Shaping a Nanobody Against a Mub B2-like Domain

The target is a Mub B2-like domain-containing protein from Lactobacillus helveticus, and the sequence here may be just one domain of it. The binding site spans a set of strands and the loops beside them.

Target sequence: MGADGKPAGNIGTVTINFGVKDSSQNIPVTHNIVKSYEYKDVTETINITAPEGGDFVDNQTKEHKSSEIIPVKLQVARLVTADEFTGEVTPAGDWKANTVDDSTKQLLTEFPERSLPTFKGYTPQTDKGTITDDKLSSFPLIKNGQPVQDFTVKITYKSNNPDYGK

Starting nanobody: QVQLQESGGGLVQAGGSLRLSCAVSGSTIINFPVGWYRQAPGKQREFVASILLFDETVYRDSVKGRFTISRDNAKNTVYLQMNSLKPEDTAVYYCNAKRPTSGSSSSTENYWGQGTQVTVSS

A model of the two together, with the target as the first chain:
Amino acid sequence: MGADGKPAGNIGTVTINFGVKDSSQNIPVTHNIVKSYEYKDVTETINITAPEGGDFVDNQTKEHKSSEIIPVKLQVARLVTADEFTGEVTPAGDWKANTVDDSTKQLLTEFPERSLPTFKGYTPQTDKGTITDDKLSSFPLIKNGQPVQDFTVKITYKSNNPDYGK
Amino acid sequence: QVQLQESGGGLVQAGGSLRLSCAVSGSTIINFPVGWYRQAPGKQREFVASILLFDETVYRDSVKGRFTISRDNAKNTVYLQMNSLKPEDTAVYYCNAKRPTSGSSSSTENYWGQGTQVTVSS
């Protein structure tokens, strides 16, 4: 038995004879049906705007800027079957996480929590998810069996003193 | 760059065994298919076995029950254990990795090793 619960090599084989044949004969038509994977990227974009008087410094260019944009791209995959002759592709499994975290060597099943920059006298704010101890919450990668769509998280900072901006 | 290096081929008598190794560098192998193809002189390259995502495996019918593909993630290496070898298994065995292009489910990059010779005498 193969790892997919089917006999190994039991993905159907379809062979099509392209030669000239007597049209009165029944010619068996077989197509190569193979296992493959459908892949999709999903991107969390974290857009962080510094408070008044704060900035970010690019480590390479040394430029100062008022915001930072952090793209996090993760991949999902699902099993499909493909007809090698016709190109027809049929879903054959559920979507699953398929990005390896370089440090743990494990698959990332969610967009992970992230520490946010700190600015003295300010508290970070988010338009999506939650912030606990200056960490942005994780976000799902797959929801109701489907990859989530690309999304943006906007991070701003609120003054701890009500007389300093919002 | 992804690079594949096969080893473990050689000469063996019919009924014997060999274990092929495919060491992969330049990428972690857990998240794309890696497998084996073979080519005998004068014949087309044919599929032998693959370890797919999520540890699923697929085998050519003629090798089922005799060959076992496996993966060692710590060594970033895929193995093909070949038992009960027959003269018709004689071929150059190639490792193949099918790495997806970014954002596309219909496109993969195929990486091939240099091959390792397996010769099964009768």
């Amino acid at each position: 038995m193969g790892a997919d619960g089917k006999p190994a090599g039991n993905i159907g084989t379809v062979t099509i004879n392209f030669g000239v044949k007597d049209s009165s004969q029944n010619i068996p038509v077989t197509h190569n049906i193979v296992k493959s994977y459908e892949y999709k990227d999903v991107t969390e974009t974290i857009n962080i705007t510094a408070p008044e008087g704060g900035d970010f410094v690019d480590n390479q260019t040394k430029e100062h800027k008022s915001s930072e944009i952090i793209p996090v791209k993760l991949q999902v995959a699902r099993l499909v079957t493909a007809d090698e002759f016709t190109g027809e592709v049929t879903p054959a499994g559920d979507w699953k996480a398929n990005t390896v975290d370089d440090s743990t060597k494990q698959l990332l099943t969610e967009f992970p929590e992230r520490s946010l920059p700190t600015f003295k006298g300010y508290t970070p704010q988010t338009d999506k998810g939650t912030i606990t101890d200056d960490k942005l919450s994780s976000f799902p990668l797959i929801k109701n069996g489907q990859p989530v769509q690309d999304f943006t998280v906007k991070i701003t900072y609120k003054s701890n003193n009500p007389d300093y901006g919002k | 760059q992804v690079q594949l290096q096969e080893s473990g081929g050689g000469l063996v008598q019919a009924g014997g065994s060999l274990r092929l190794s495919c060491a992969v560098s330049g990428s972690t192998i857990i998240n794309f298919p890696v497998g084996w193809y073979r080519q005998a002189p004068g014949k087309q390259r044919e599929f032998v076995a693959s370890i797919l995502l999520f540890d699923e495996t697929v085998y050519r019918d003629s090798v089922k029950g005799r060959f076992t593909i496996s993966r060692d993630n710590a060594k970033n290496t895929v193995y093909l254990q070949m038992n009960s070898l027959k003269p018709e298994d004689t071929a150059v065995y190639y490792c193949n990795a099918k790495r997806p292009t970014s954002g596309s489910s219909s496109s993969t990059e195929n990486y091939w090793g240099q091959g390792t010779q397996v010769t099964v005498s009768s």

Numbering runs sequentially along each chain, not by an antibody scheme. At the start, the binder's CDR1 lies against target loop residues Asn98 and Val100 and reaches Tyr37, CDR2 covers target Lys35, Tyr37, Tyr39 and Lys96, and CDR3 meets Tyr39. No experiments are involved: every structure and outcome is a computational prediction. Each round applies script-chosen swaps to the current lead, the best design so far.

What happens on changing binder glutamate 56 to phenylalanine, at a CDR2 position that only grazes target Leu79? Computed binding goes down sharply, and the variant cannot be placed reliably. So faint a contact does not explain so large a loss.

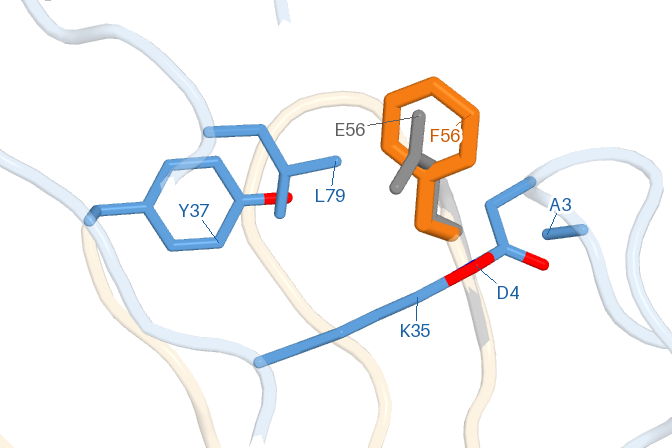
Glutamate 56 to phenylalanine is overlaid on the earlier pose, with the old side chain gray, the new one orange, and target residues including Lys35, Tyr37 and Leu79 blue. Throughout, dashed lines are the polar contacts of just the one model drawn; the description keeps to bonds found in a majority of the models.

Binder Leu52 in CDR2 rests on target Tyr37, while Glu56 brushes target Leu79 and CDR3's Lys98 brushes target Tyr39. What follows from leucine 52 to arginine, glutamate 56 to histidine and lysine 98 to leucine together? The design ranks far lower, with no dependable pose. Putting a charge where leucine meets the ring may be costly, but the swaps cannot be judged separately.

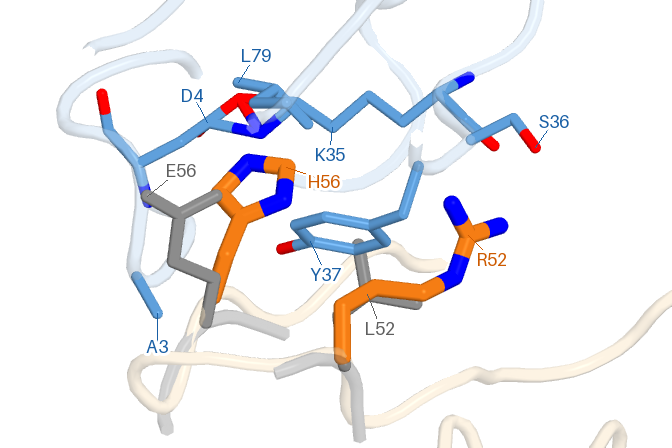
Leucine 52 to arginine and glutamate 56 to histidine appear on the earlier pose near target Lys35, Tyr37 and Leu79.

How about valine 58 to glutamate, lysine 98 to leucine and proline 100 to glutamine? CDR2's Val58 touches target Lys35; in CDR3, Pro100 leans on target Tyr39, which Lys98 scarcely reaches. This is a predicted gain, and all three swaps enter the current lead. In a shifted pose, Glu58 forms a salt bridge with Lys35, Gln100 keeps the Tyr39 contact and adds a backbone hydrogen bond to target Gln75, and Leu98 has no lasting partner. Charge pairing plausibly helps, though no swap is isolated.

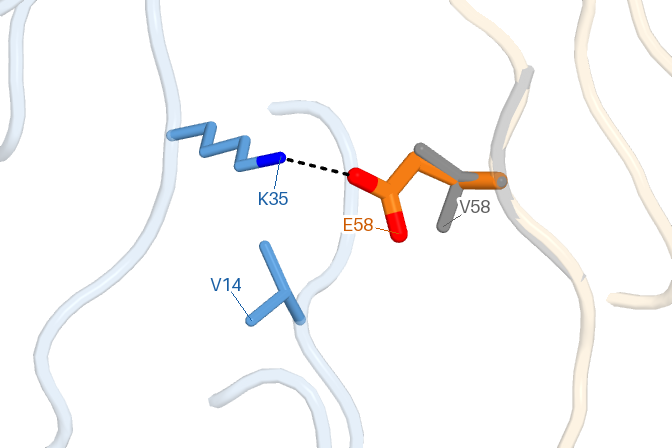
Valine 58 to glutamate is shown in the new pose with target Val14 and Lys35.

In CDR2, Leu53 now touches target Tyr37, Tyr39 and Asn98, and Phe54 sits against target Tyr37, Ala77 and Lys96. Backbone hydrogen bonds join Leu53 to Tyr37 and CDR3's Gly103 to target Asp41. What comes of leucine 53 to tyrosine, phenylalanine 54 to aspartate and glycine 103 to proline? A large predicted loss, and no trustworthy placement. Aspartate removes an aromatic surface and proline restricts the backbone; either could be responsible, as could tyrosine's bulk.

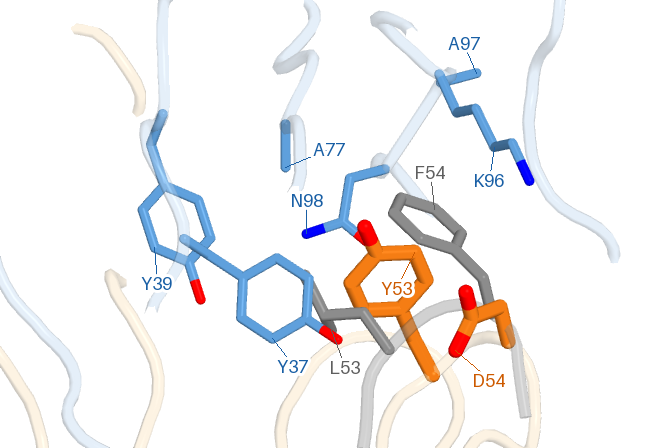
Leucine 53 to tyrosine and phenylalanine 54 to aspartate are laid on the earlier pose by target Tyr37, Tyr39, Ala77 and Lys96.

Where does serine 50 to glycine lead, given that this CDR2 serine just skims target Ile16? It is predicted to impair binding severely, leaving the pose uncertain. The contacts offer little explanation, though glycine may loosen the backbone supporting CDR2.

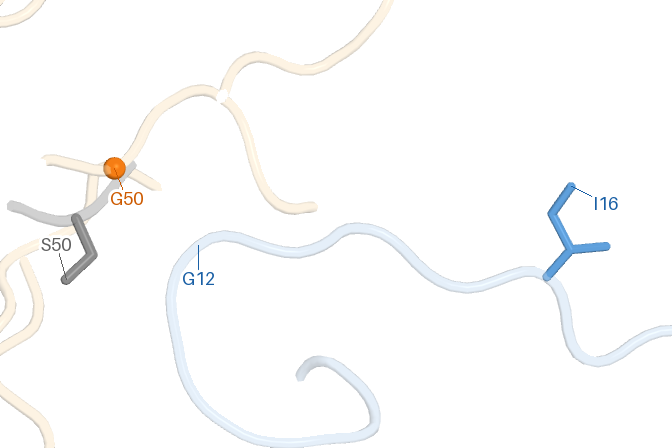
Serine 50 to glycine is drawn with target Gly12 and Ile16.

And binder phenylalanine 54 to tryptophan alone, where the ring meets target Tyr37, Ala77 and Lys96? The variant ranks far lower and finds no convincing pose. Both residues are aromatic, so the position probably depends on phenylalanine's particular size and nonpolar character.

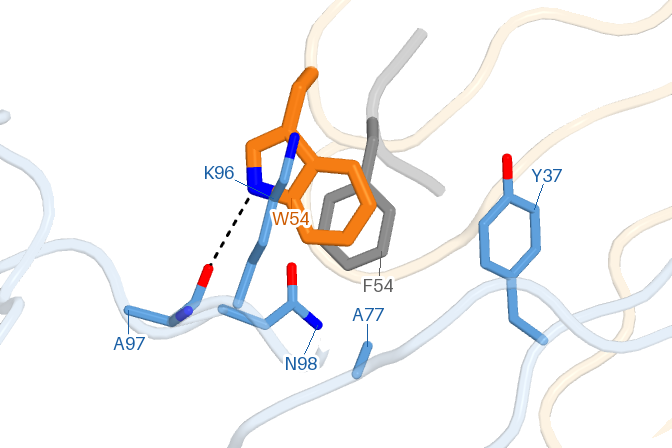
Phenylalanine 54 to tryptophan appears among target Tyr37, Ala77 and Lys96.

CDR1's Pro33 contacts target Ile16 in the current lead. What does proline 33 to isoleucine do? Computed binding goes up, and the swap is kept. The binder shifts, bringing Ile33 against target Tyr37 and Glu58 into packing contact with target Lys35. Binder Asn31 loses one hydrogen bond to target Asn98, and Leu53 loses touch with that residue too. A branched nonpolar side chain on the tyrosine ring may outweigh those costs.

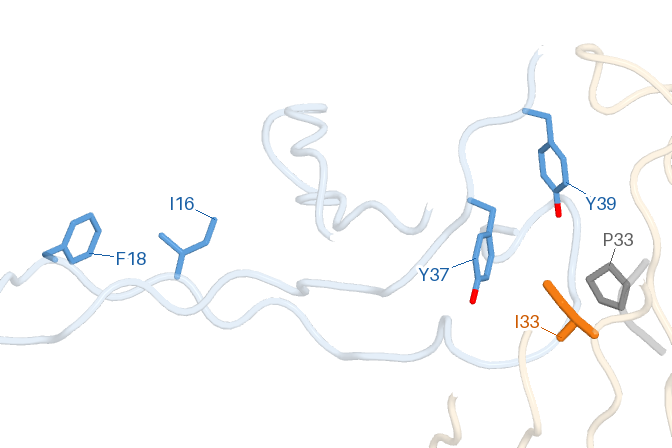
Proline 33 to isoleucine is shown with target Ile16, Phe18, Tyr37 and Tyr39.

In CDR1, Ile30 touches target Leu107, while Asn31 lies against target Asn98 and Val100 and hydrogen-bonds to the Asn98 backbone. Binder Glu58 pairs with target Lys35. How do isoleucine 30 to phenylalanine, asparagine 31 to leucine and glutamate 58 to valine fare? They bring a steep predicted loss, with no settled pose. The new side chains can make neither that hydrogen bond nor the salt bridge, a likely cause, although blame cannot be apportioned.

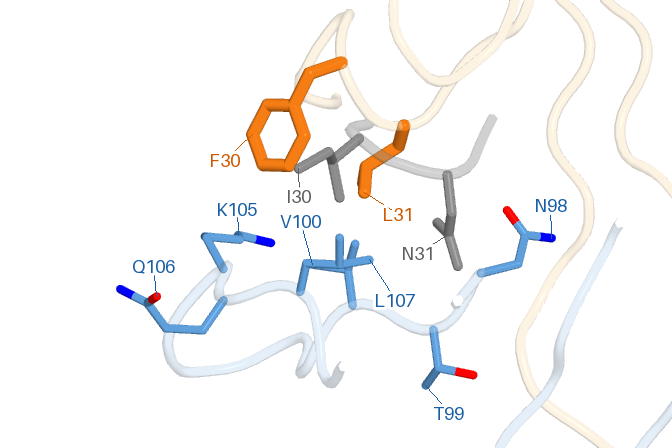
Isoleucine 30 to phenylalanine and asparagine 31 to leucine are drawn beside target Asn98, Val100 and Leu107.

What about binder leucine 52 to tyrosine, at its contact with target Tyr37? Computed binding falls a long way. Tyr52 still meets Tyr37, but the pose moves: binder Ser102 gains a backbone hydrogen bond to target Gln75, while Phe54 leaves target Ala77 and Glu58 stops packing against target Lys35. Leucine's shape seems to let its neighbors seat properly.

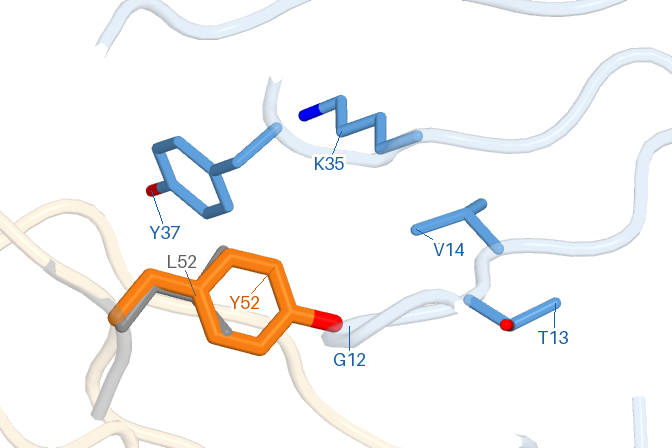
Leucine 52 to tyrosine appears with target Val14, Lys35 and Tyr37.

And leucine 52 to serine, at the same Tyr37 contact? This also ranks far lower, here without a reliable pose. Small, polar serine probably covers too little of the ring, so the position appears to suit a medium-sized nonpolar side chain.

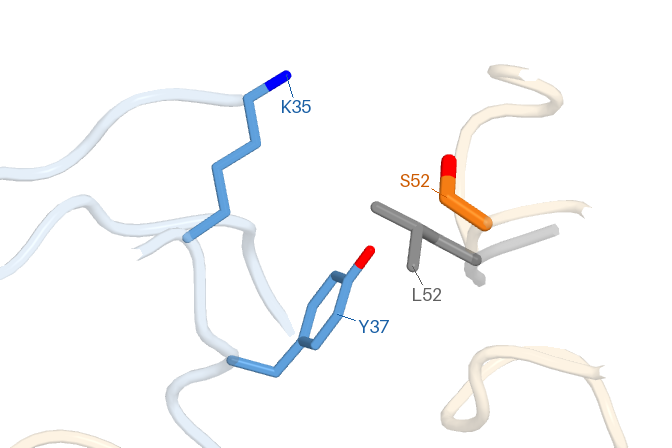
Leucine 52 to serine is shown beside target Lys35 and Tyr37.

Binder Asn31 engages target Asn98 and Val100, Phe54 meets target Tyr37, Ala77 and Lys96, and binder Leu98 now touches target Pro7. What results from asparagine 31 to tyrosine, phenylalanine 54 to tryptophan and leucine 98 to isoleucine? The set is predicted to impair binding greatly, and its placement is unclear. Tryptophan 54 is already damaging alone and may suffice here, so the other two swaps remain unjudged.

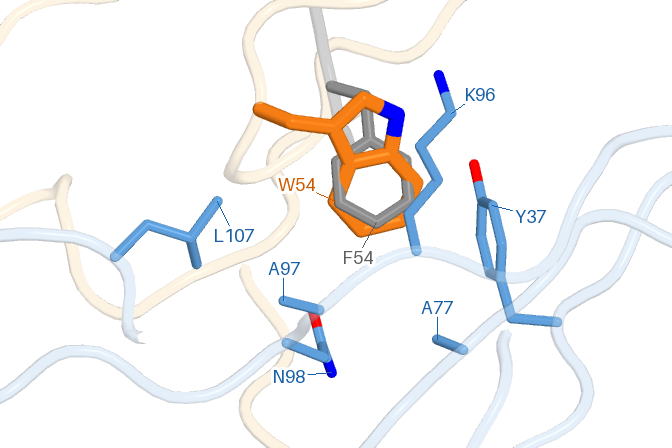
Phenylalanine 54 to tryptophan is drawn with target Tyr37, Ala77, Lys96 and Leu107.

CDR1's Phe32 has no consistent target contact. What is the effect of phenylalanine 32 to tryptophan? It is predicted to improve binding and joins the current lead. Trp32 has no consistent contact either, so the interface does not explain the gain; perhaps the larger ring steadies the loop.

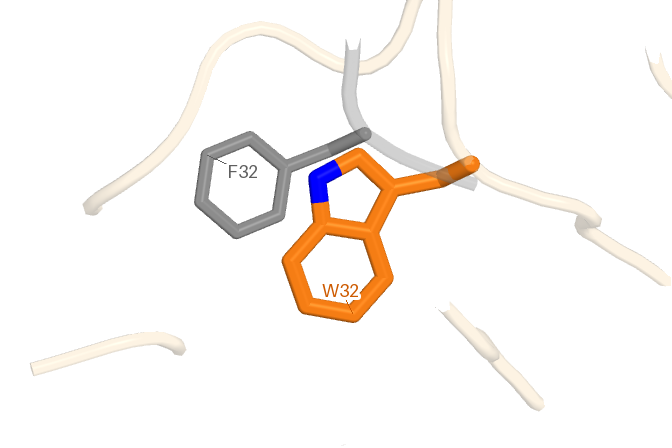
Phenylalanine 32 to tryptophan is shown with no target residue near enough to draw.

How does leucine 98 to methionine compare, now that this CDR3 leucine has no stable target partner? Computed binding is essentially unchanged, and leucine stays. Methionine only brushes target Pro7 and Ile11, apparently too lightly to matter.

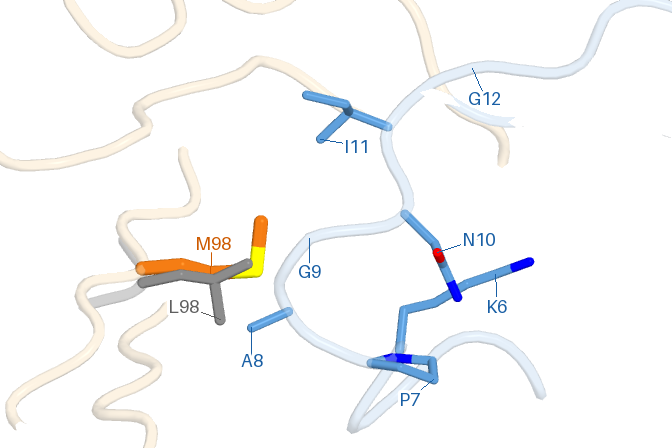
Leucine 98 to methionine appears beside the target stretch from Lys6 to Gly12.

What of tyrosine 59 to isoleucine, where the CDR2 tyrosine makes no sustained target contact? The design ranks about level, so tyrosine remains. Ile59 also lacks a partner, but a shift brings binder Leu52, Phe54 and Gln100 against target Phe18, Asn98 and Val14, respectively. Extra contacts need not mean a predicted gain.

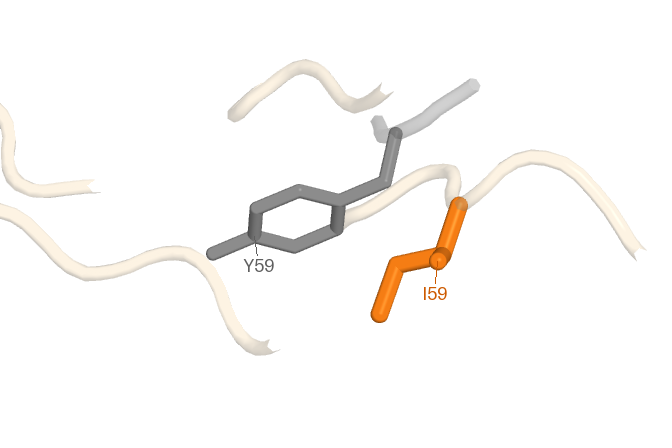
Tyrosine 59 to isoleucine is shown without target residues, none being close enough.

What happens with binder phenylalanine 54 to histidine, again facing target Tyr37, Ala77 and Lys96? The predicted loss is large, and no credible pose emerges. A smaller, more polar ring presumably cannot reproduce phenylalanine's nonpolar fit.

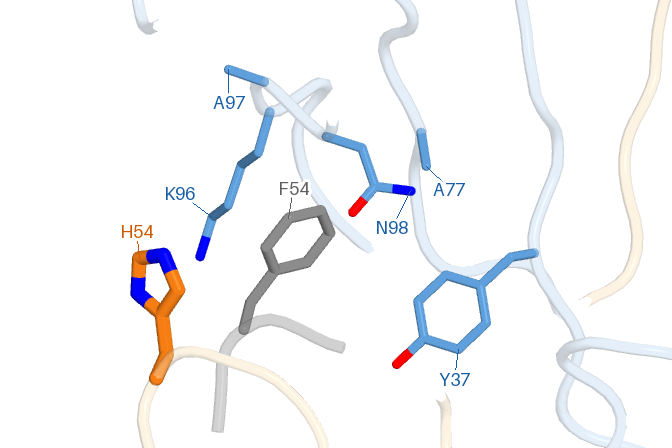
Phenylalanine 54 to histidine is overlaid on the earlier pose near target Tyr37, Ala77 and Lys96.

The best design overall ranks far higher than the start and has a confidently predicted interface. It carries proline 33 to isoleucine, phenylalanine 32 to tryptophan, valine 58 to glutamate, lysine 98 to leucine and proline 100 to glutamine.

Final nanobody: QVQLQESGGGLVQAGGSLRLSCAVSGSTIINWIVGWYRQAPGKQREFVASILLFDETEYRDSVKGRFTISRDNAKNTVYLQMNSLKPEDTAVYYCNALRQTSGSSSSTENYWGQGTQVTVSS

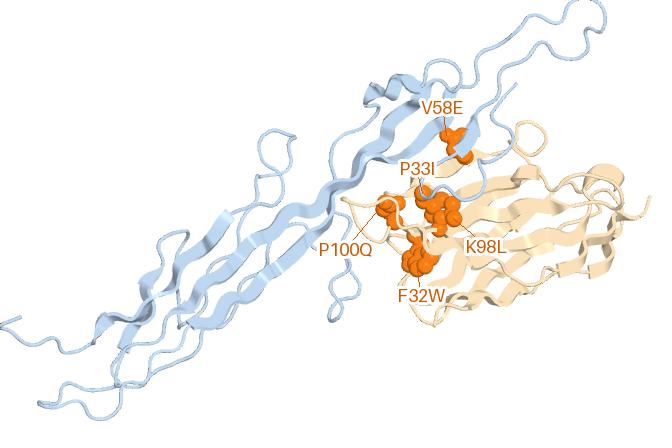
The final complex shows the target in pale blue, the binder in pale orange and the changed side chains as orange spheres.

So what does this target want? The predictions favor a nonpolar cluster around its Tyr37, made of binder Ile33, Leu52, Leu53 and Phe54, with a backbone hydrogen bond from Leu53. Around it, they favor a design in which Glu58 pairs with target Lys35, Asn31 bonds to the target Asn98 backbone, Thr28 and Ile30 cover target Val100, Gln100 meets target Tyr39, and Gly103 bonds to target Asp41, though none of these surrounding positions is tested alone. They also favor tryptophan at binder position 32, just off the interface.

The predictions disfavor changing the size or polarity of binder Leu52 or Phe54. They likewise disfavor glycine at 50 and phenylalanine at 56, so a residue that hardly touches the target is not necessarily free to change.